# Fitting a minibinder to the C-terminal domain of AadA

The binder covers a mostly helical surface of the target, an adenylyltransferase AadA C-terminal domain-containing protein from Pseudomonadota. Here the two ends of the target chain lie together, presenting greasy side chains bordered by charged and polar groups. The binder, 82 residues long, meets them with its first and third helices.

Target sequence: MLTLARMWRTSTTGDFITKDAAATWAANQMPDQEAGTLIHAREAYLGKVRDDWGNRQSASERTATFLRQRVLELL

Starting binder: DDELKEFAEEMLEHASVMERFLSAIKSEENSEEVLKYAEADFLEGFKGLKKKMKKVLKKNKVSKKKKKLLENLFKNFKSAFD

Structure prediction before any mutation:
Amino acid sequence: MLTLARMWRTSTTGDFITKDAAATWAANQMPDQEAGTLIHAREAYLGKVRDDWGNRQSASERTATFLRQRVLELL
Amino acid sequence: DDELKEFAEEMLEHASVMERFLSAIKSEENSEEVLKYAEADFLEGFKGLKKKMKKVLKKNKVSKKKKKLLENLFKNFKSAFD
Repeated sequence: MLTLARMWRTSTTGDFITKDAAATWAANQMPDQEAGTLIHAREAYLGKVRDDWGNRQSASERTATFLRQRVLELL
Repeated sequence: DDELKEFAEEMLEHASVMERFLSAIKSEENSEEVLKYAEADFLEGFKGLKKKMKKVLKKNKVSKKKKKLLENLFKNFKSAFD
């Protein structure tokens, strides 16, 4: 998810920023549910929360699908 | 154009699967060696996708802008291991 968010940022602006900054940038432009999932992934990446993706697998797939579509539409 | 979009979708799915799998390995405390092996395997897969991208770009007349976007997406791959 964070890599997809950065890919979206780079495709949009040409900038390479950190994964955590890209997650924040992308979350501000997403529906609340997908944005919440992305921010949880950001917190797990930073080591602030435990990765519990067993309970979040379908939410992760929805968010990843959203992000992939955002990148694909720019091509 | 459709072949380009299909390729981009394949690449983006590979990045998604890789990041999810590596995150799962990292959250389990059992193996730096398993992580290194998995990272190398995904990196090799991405090198294969890069070769396929060059072939697709050569076969199809892709704008300079779209070619640059795809190349920048591959740059994002390396930082997936951060």

All structures here are predicted, and each statement about binding comes from evaluating the modelled interface rather than from a measurement. Every mutant is compared with the parent sequence, the best design up to that point.

## The hydrophobic centre and its borders

How does S23N+L69I affect the starting design?

Result: Predicted binding is improved, and both mutations are kept. Binder Ile69 retains the leucine's contacts with target Ser11 and Leu75 and adds Leu74, so its branched shape may suit this edge. Position 23 loses a faint contact with target Asp51. Elsewhere, binder Glu13 gains a salt bridge to target Arg68 and binder Ala15 meets target Met7, while binder Leu70 loosens.

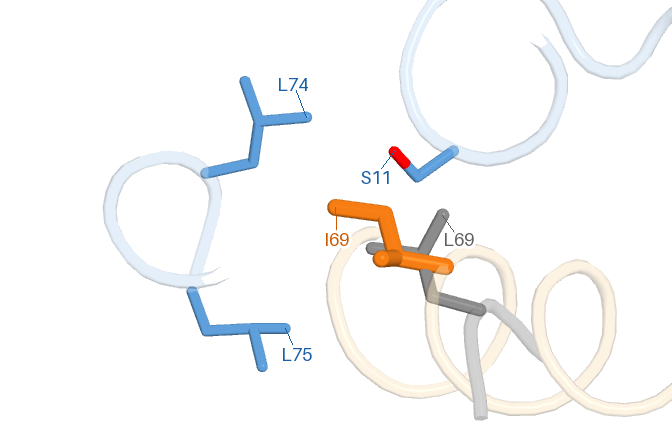
L69I beside target Ser11, Leu74 and Leu75, with the old side chain gray, the new one orange and target residues blue. Here and below, any dashes link polar atoms that lie close in one sampled model; the discussion ignores those that don't recur across predictions.

What does A8V+E13Q+L70M+L73A do?

Result: The mutant is predicted to bind much more weakly, and no reliable complex emerges. In the parent, binder Leu73 rests against target Met7 and Val71, a space alanine probably cannot fill. Glutamine also removes the charge that pairs position 13 with target Arg68. Binder Ala8 and Leu70 only graze the target, but none of the mutations can be blamed individually.

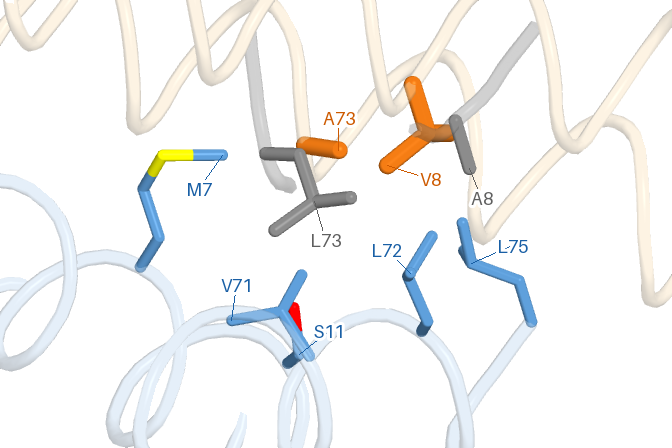
L73A and A8V near target Met7, Val71, Leu72 and Leu75.

And A8G+E19M+L73E?

Result: Predicted binding is sharply reduced, with the binder's placement uncertain. The parent's Glu19 hydrogen-bonds to the backbone of target Met1, Leu2 and Thr3 and to the Thr3 side chain, and forms a salt bridge with target Lys19. Methionine cannot reproduce this network. Glu73 would also put a charge against a hydrophobic patch, and Gly8 may loosen the binder's helix.

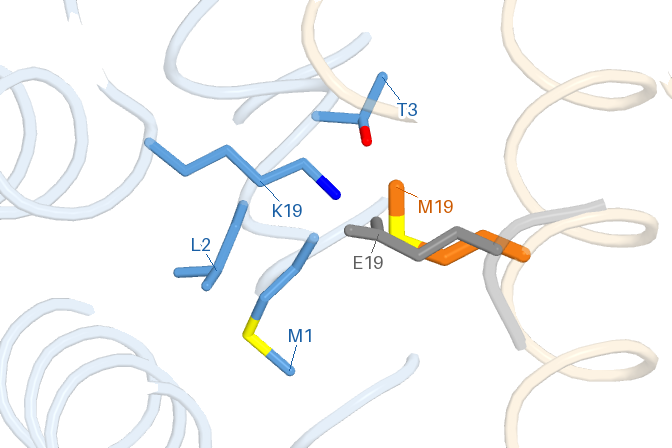
E19M, laid onto the parent's pose, with target Met1, Leu2, Thr3 and Lys19.

How does L12F+E19A fare?

Result: It is a far poorer predicted binder, lacking a dependable pose. Binder Leu12 normally nestles among target Leu4, Arg68, Val71 and Leu72, where a rigid ring may fit badly. Losing the polar network at binder position 19 could equally explain the outcome.

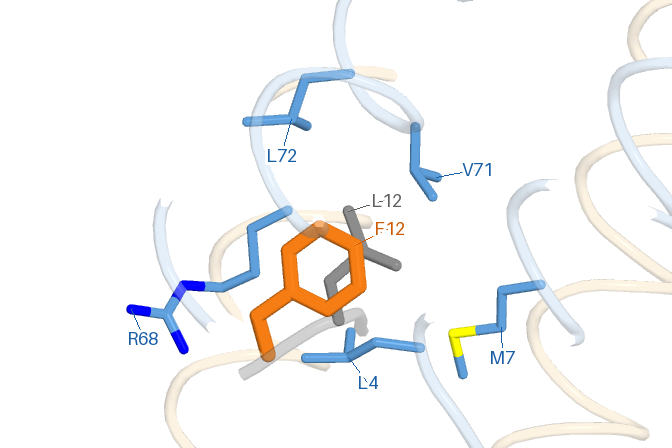
L12F among target Leu4, Met7, Arg68, Val71 and Leu72.

What happens with L12M+E13I?

Result: The pair is predicted to strengthen binding and joins the parent sequence. Flexible Met12 touches the same target residues as leucine did. Ile13 trades the salt bridge for packing against target Arg68, whose long stem offers a nonpolar surface. Binder Lys5 also reaches target Leu75, while a few contacts fade, including the salt bridge from binder Arg20 to target Glu61. Either mutation could account for the gain.

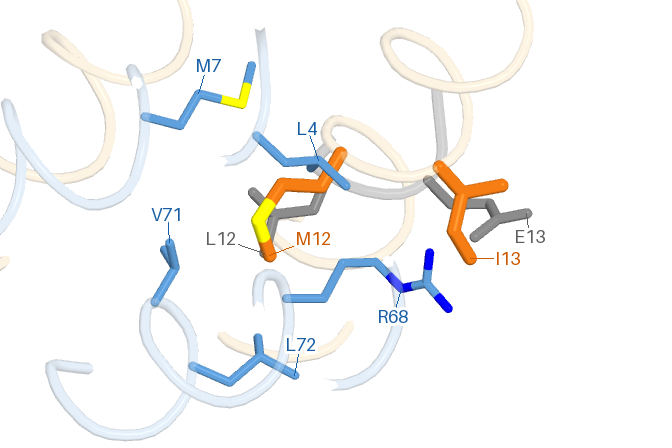
L12M and E13I with target Leu4, Arg68, Val71 and Leu72.

What follows from A8D+I13M+N72Q+F77Y?

Result: Predicted binding drops steeply, and the complex cannot be modelled with confidence. Asp8 would place a charge beside target Leu72 and Leu75, a plausible cost. The other mutations alter binder Ile13 against target Arg68, binder Asn72 against target Thr10, and binder Phe77, which just brushes target Met7.

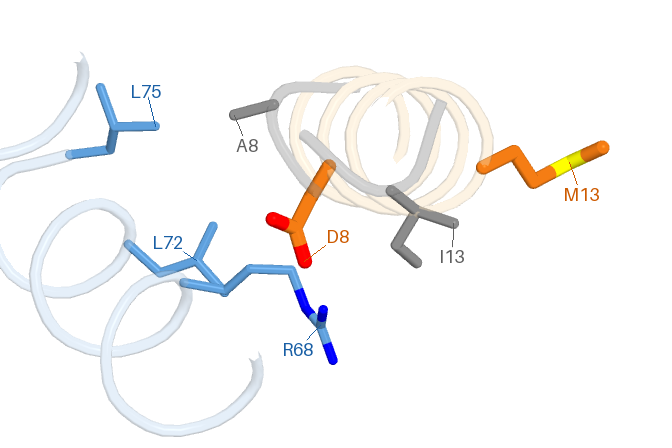
I13M and A8D, laid onto the parent's pose, near target Arg68, Leu72 and Leu75.

## Around target Arg6 and the start of the chain

What is the effect of L70I+N76D?

Result: Predicted binding is essentially unchanged, so the parent sequence stays. Binder Asn76 hydrogen-bonds to target Arg6 and Thr10 while lying against Met7 and Phe16. The similarly shaped aspartate keeps these partners and forms a salt bridge with Arg6, and binder Ile70 sits more firmly on target Leu75. The added contacts bring no net benefit, perhaps because partly burying a charge has a cost.

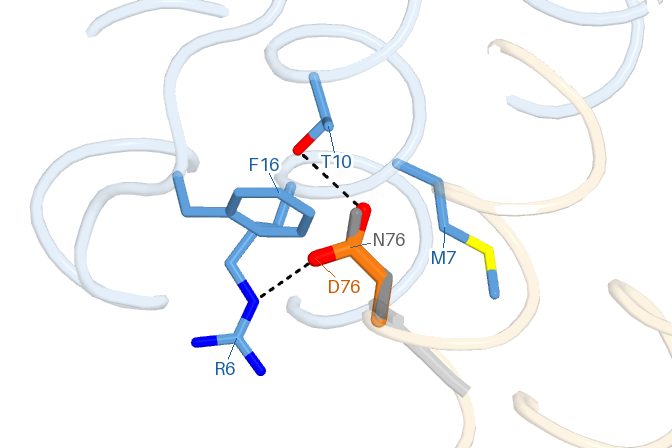
N76D with target Arg6, Met7, Thr10 and Phe16.

How does I13Y+E19I+N72L+N76S compare?

Result: This mutant is predicted to bind far more weakly. Of its former partners, binder position 19 keeps only target Thr3, without hydrogen bonds, and Ser76 keeps only target Met7. Tyr13 hardly reaches target Arg68. Leu72 of the binder adds target Phe16 to its Thr10 contact, but this and some extra packing on target Met7 apparently cannot offset the lost polar bonds.

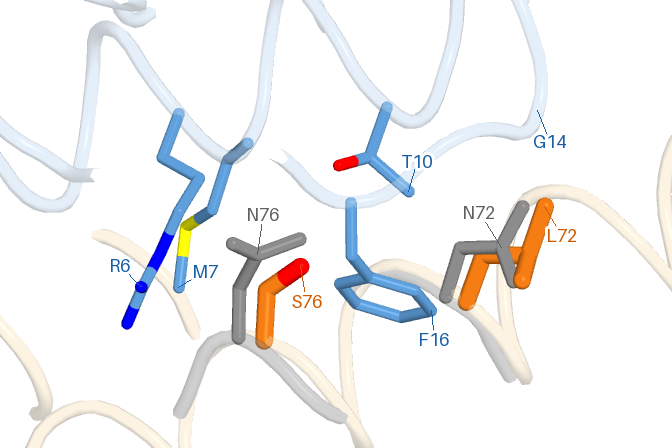
N76S and N72L beside target Arg6, Met7, Thr10 and Phe16.

What about M12F+S16G+N76H+S79D?

Result: Predicted binding is greatly reduced, and no trustworthy pose is found. Rings replace binder Met12 in its hydrophobic pocket and Asn76 beside target Arg6 and Thr10, and may crowd both sites. Gly16 could destabilize the helix, and Asp79 replaces a serine that hydrogen-bonds to target Arg6. Their separate effects are unknown.

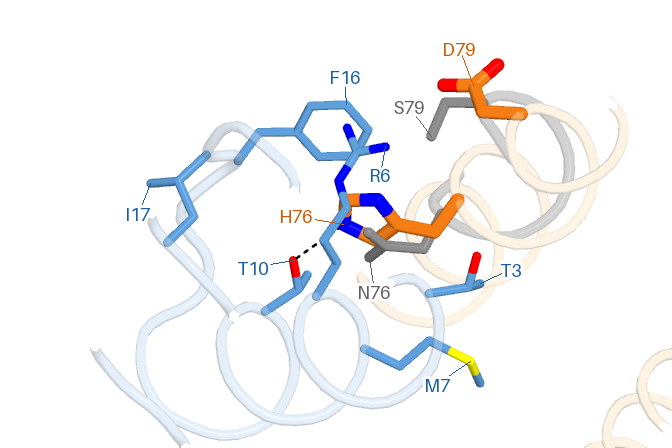
N76H and S79D near target Thr3, Arg6, Thr10 and Phe16.

What does S16N do alone?

Result: It gives a better predicted binder and is carried forward. In the parent, binder Ser16 only skims target Leu4. The longer asparagine lies against that leucine and hydrogen-bonds to the backbone of target Met1. This extra reach is the likely reason for the gain, which comes despite lost backbone hydrogen bonds at binder Ser79 and Ala80.

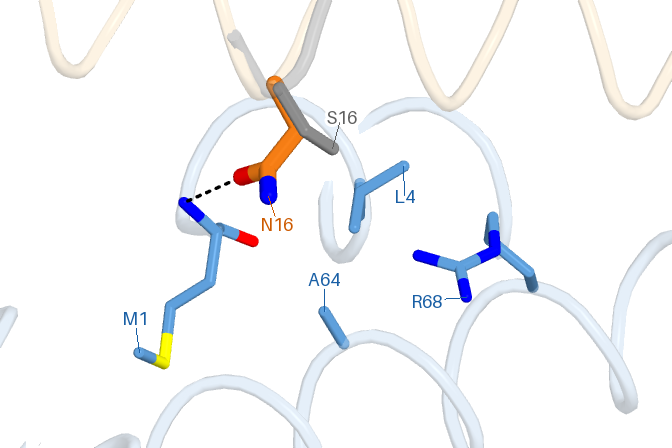
S16N with target Met1, Leu4, Ala64 and Arg68.

## The rim and the polar contacts

How does L4E+E9K+E19L+L73A turn out?

Result: The combination is predicted to weaken binding severely, leaving the pose unresolved. Leucine cannot supply the hydrogen bonds of binder Glu19, and Ala73 shortens the side chain facing target Met7 and Val71. Binder Glu9 pairs with target Arg68 in this parent, so lysine would turn attraction into repulsion. Glu4 adds a charge near target Leu75.

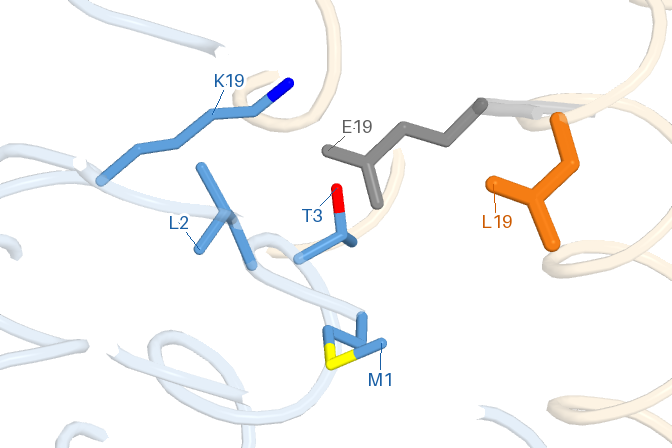
E19L, laid onto the parent's pose, beside target Met1, Leu2, Thr3 and Lys19.

What comes of L4E+A8R?

Result: Predicted binding falls a long way, again without a reliable complex. Binder Leu4 and Ala8 only lightly touch target Leu75, and Ala8 also grazes target Leu72, so lost contacts explain little. Charged side chains may be unwelcome beside these leucines, or may disturb the binder's own fold.

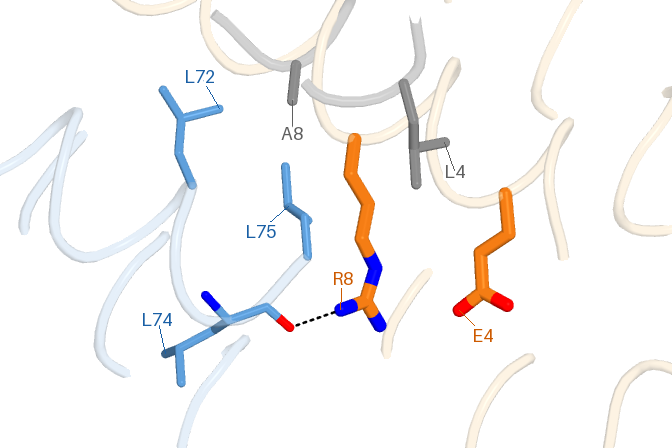
A8R and L4E near target Leu72, Leu74 and Leu75.

What is the outcome for D1S+E32D+N72G+S79Q?

Result: The mutant is predicted to bind more tightly and becomes the parent sequence. Binder Gln79 keeps a hydrogen bond to target Arg6 and also lies along it, though the backbone bond to target Lys19 disappears. Gly72 gives up most of its contact with target Thr10 and Phe16, while binder Ile69 regains target Ser11. Binder positions 1 and 32 make no lasting contact. Gln79 may help, but is not tested alone.

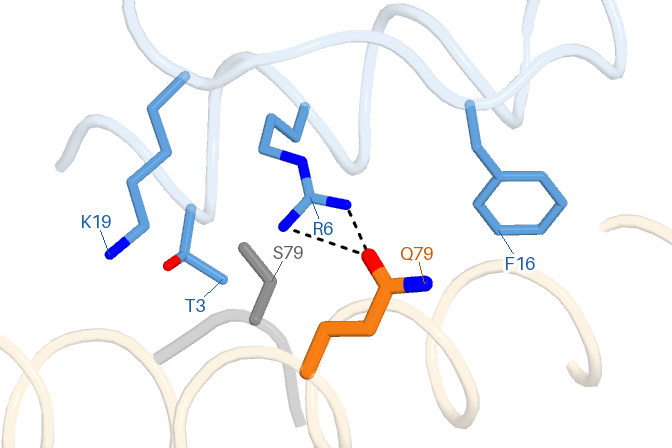
S79Q with target Thr3, Arg6, Phe16 and Lys19.

How does E19N+I69E perform?

Result: It is a much poorer predicted binder, with no convincing pose. Asn19 is polar, but shorter than glutamate and uncharged, so it may not span the target's first residues and cannot form the salt bridge to target Lys19. Glu69 meanwhile puts a charge where isoleucine meets target Ser11, Leu74 and Leu75.

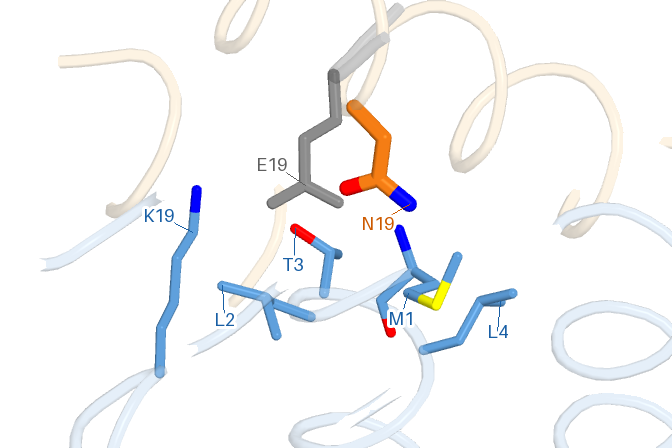
E19N, laid onto the parent's pose, near target Met1, Leu2, Thr3 and Lys19.

And E19K+R20L?

Result: Predicted binding is strongly reduced. The binder's new lysine loses the glutamate's hydrogen bonds and brings a positive charge close to target Lys19. Binder Arg20, which again forms a salt bridge with target Glu61 in this parent, becomes a leucine with no steady partner. Both losses probably matter.

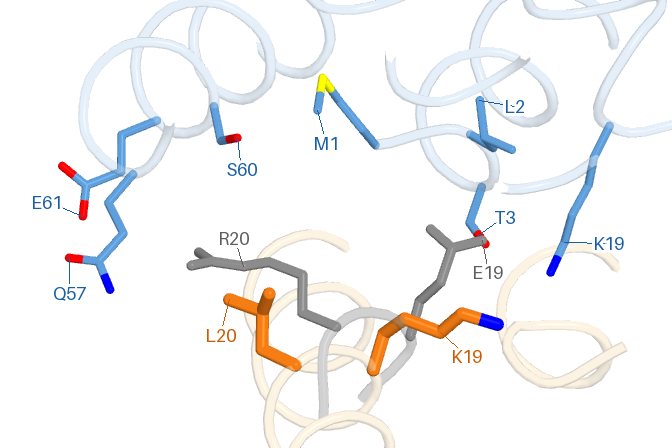
E19K and R20L with target Met1, Thr3, Lys19 and Glu61.

What does K66D+N76R change?

Result: The pair is predicted to weaken binding greatly, and the binder's position becomes uncertain. Binder Lys66 normally lies on target Leu75 and hydrogen-bonds to its backbone, a role that short, acidic aspartate is unlikely to fill. Arg76 would bring bulk and like charge next to target Arg6, where asparagine fits compactly.

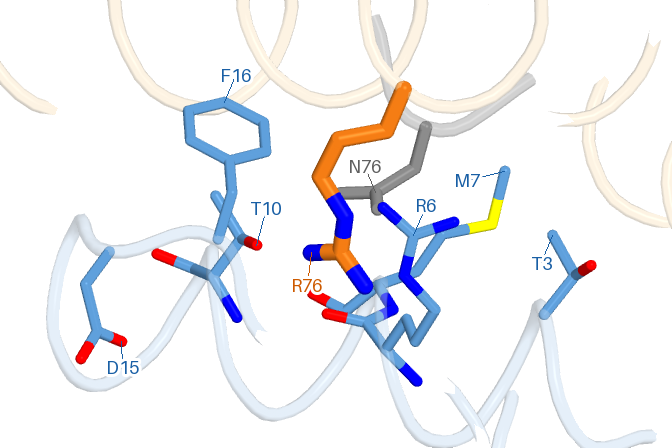
N76R, laid onto the parent's pose, with target Arg6, Met7, Thr10 and Phe16.

How does G45L+K75I+D82S fare?

Result: Predicted binding is improved, and all three mutations are kept. Binder Ile75 rests on target Phe16 as lysine did, offering the ring a wholly nonpolar partner. Binder positions 45 and 82 have no steady target contact before or after, although replacing glycine with leucine could stabilize the second helix. The contacts do not settle the cause.

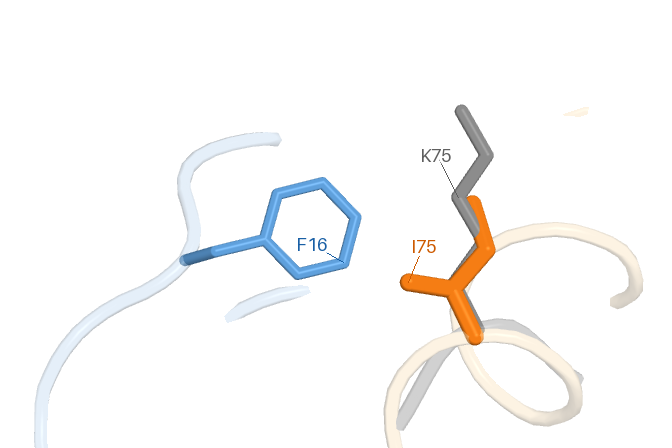
K75I against target Phe16.

## The complete interface

This last mutant is the best design overall. It has a confidently modelled interface and is predicted to bind far more tightly than the starting design.

Final binder: SDELKEFAEEMMIHANVMERFLNAIKSEENSDEVLKYAEADFLELFKGLKKKMKKVLKKNKVSKKKKKILEGLFINFKQAFS

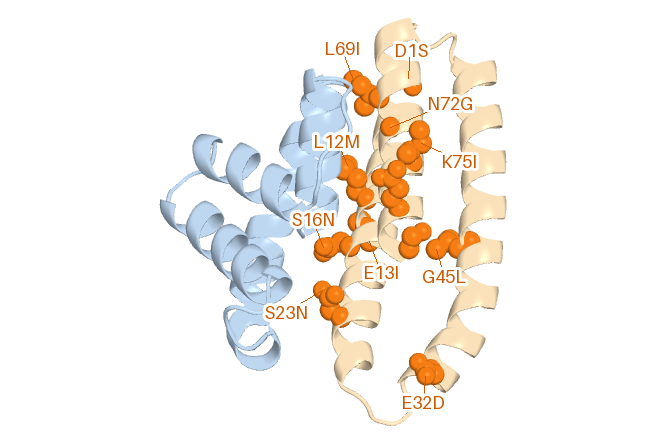
The whole final complex, with the target pale blue, the binder pale orange and side chains that differ from the start as orange spheres.

## What this target wants from a binder

The predictions favor a hydrophobic centre of aliphatic side chains. Binder Met12 sits among target Leu4, Met7, Arg68, Val71 and Leu72, with Ile13 against Arg68. Binder Leu73 covers target Met7 and Val71, Ile69 meets target Leu74 and Leu75, and Ile75 rests on target Phe16.

Around this centre, they favor polar groups of matching length and charge. Binder Glu19 ties the target's first residues to its Lys19, and every mutant that replaces it is a far poorer predicted binder. Binder Asn16, the only gain traced to a single mutation, reaches the backbone of target Met1. Position 76 suits asparagine, or apparently aspartate, facing target Arg6 and Thr10. Binder Gln79 also bonds to target Arg6, and Lys66 to the backbone of target Leu75.

The predictions discourage replacing binder Ala8 or Glu19, putting phenylalanine at position 12, shrinking Leu73, introducing glutamate at 4, 69 or 73, and aiming positive charges at target Arg6, Lys19 or Arg68. These cautions all come from combined mutations, so each describes a pattern whose individual cause remains uncertain.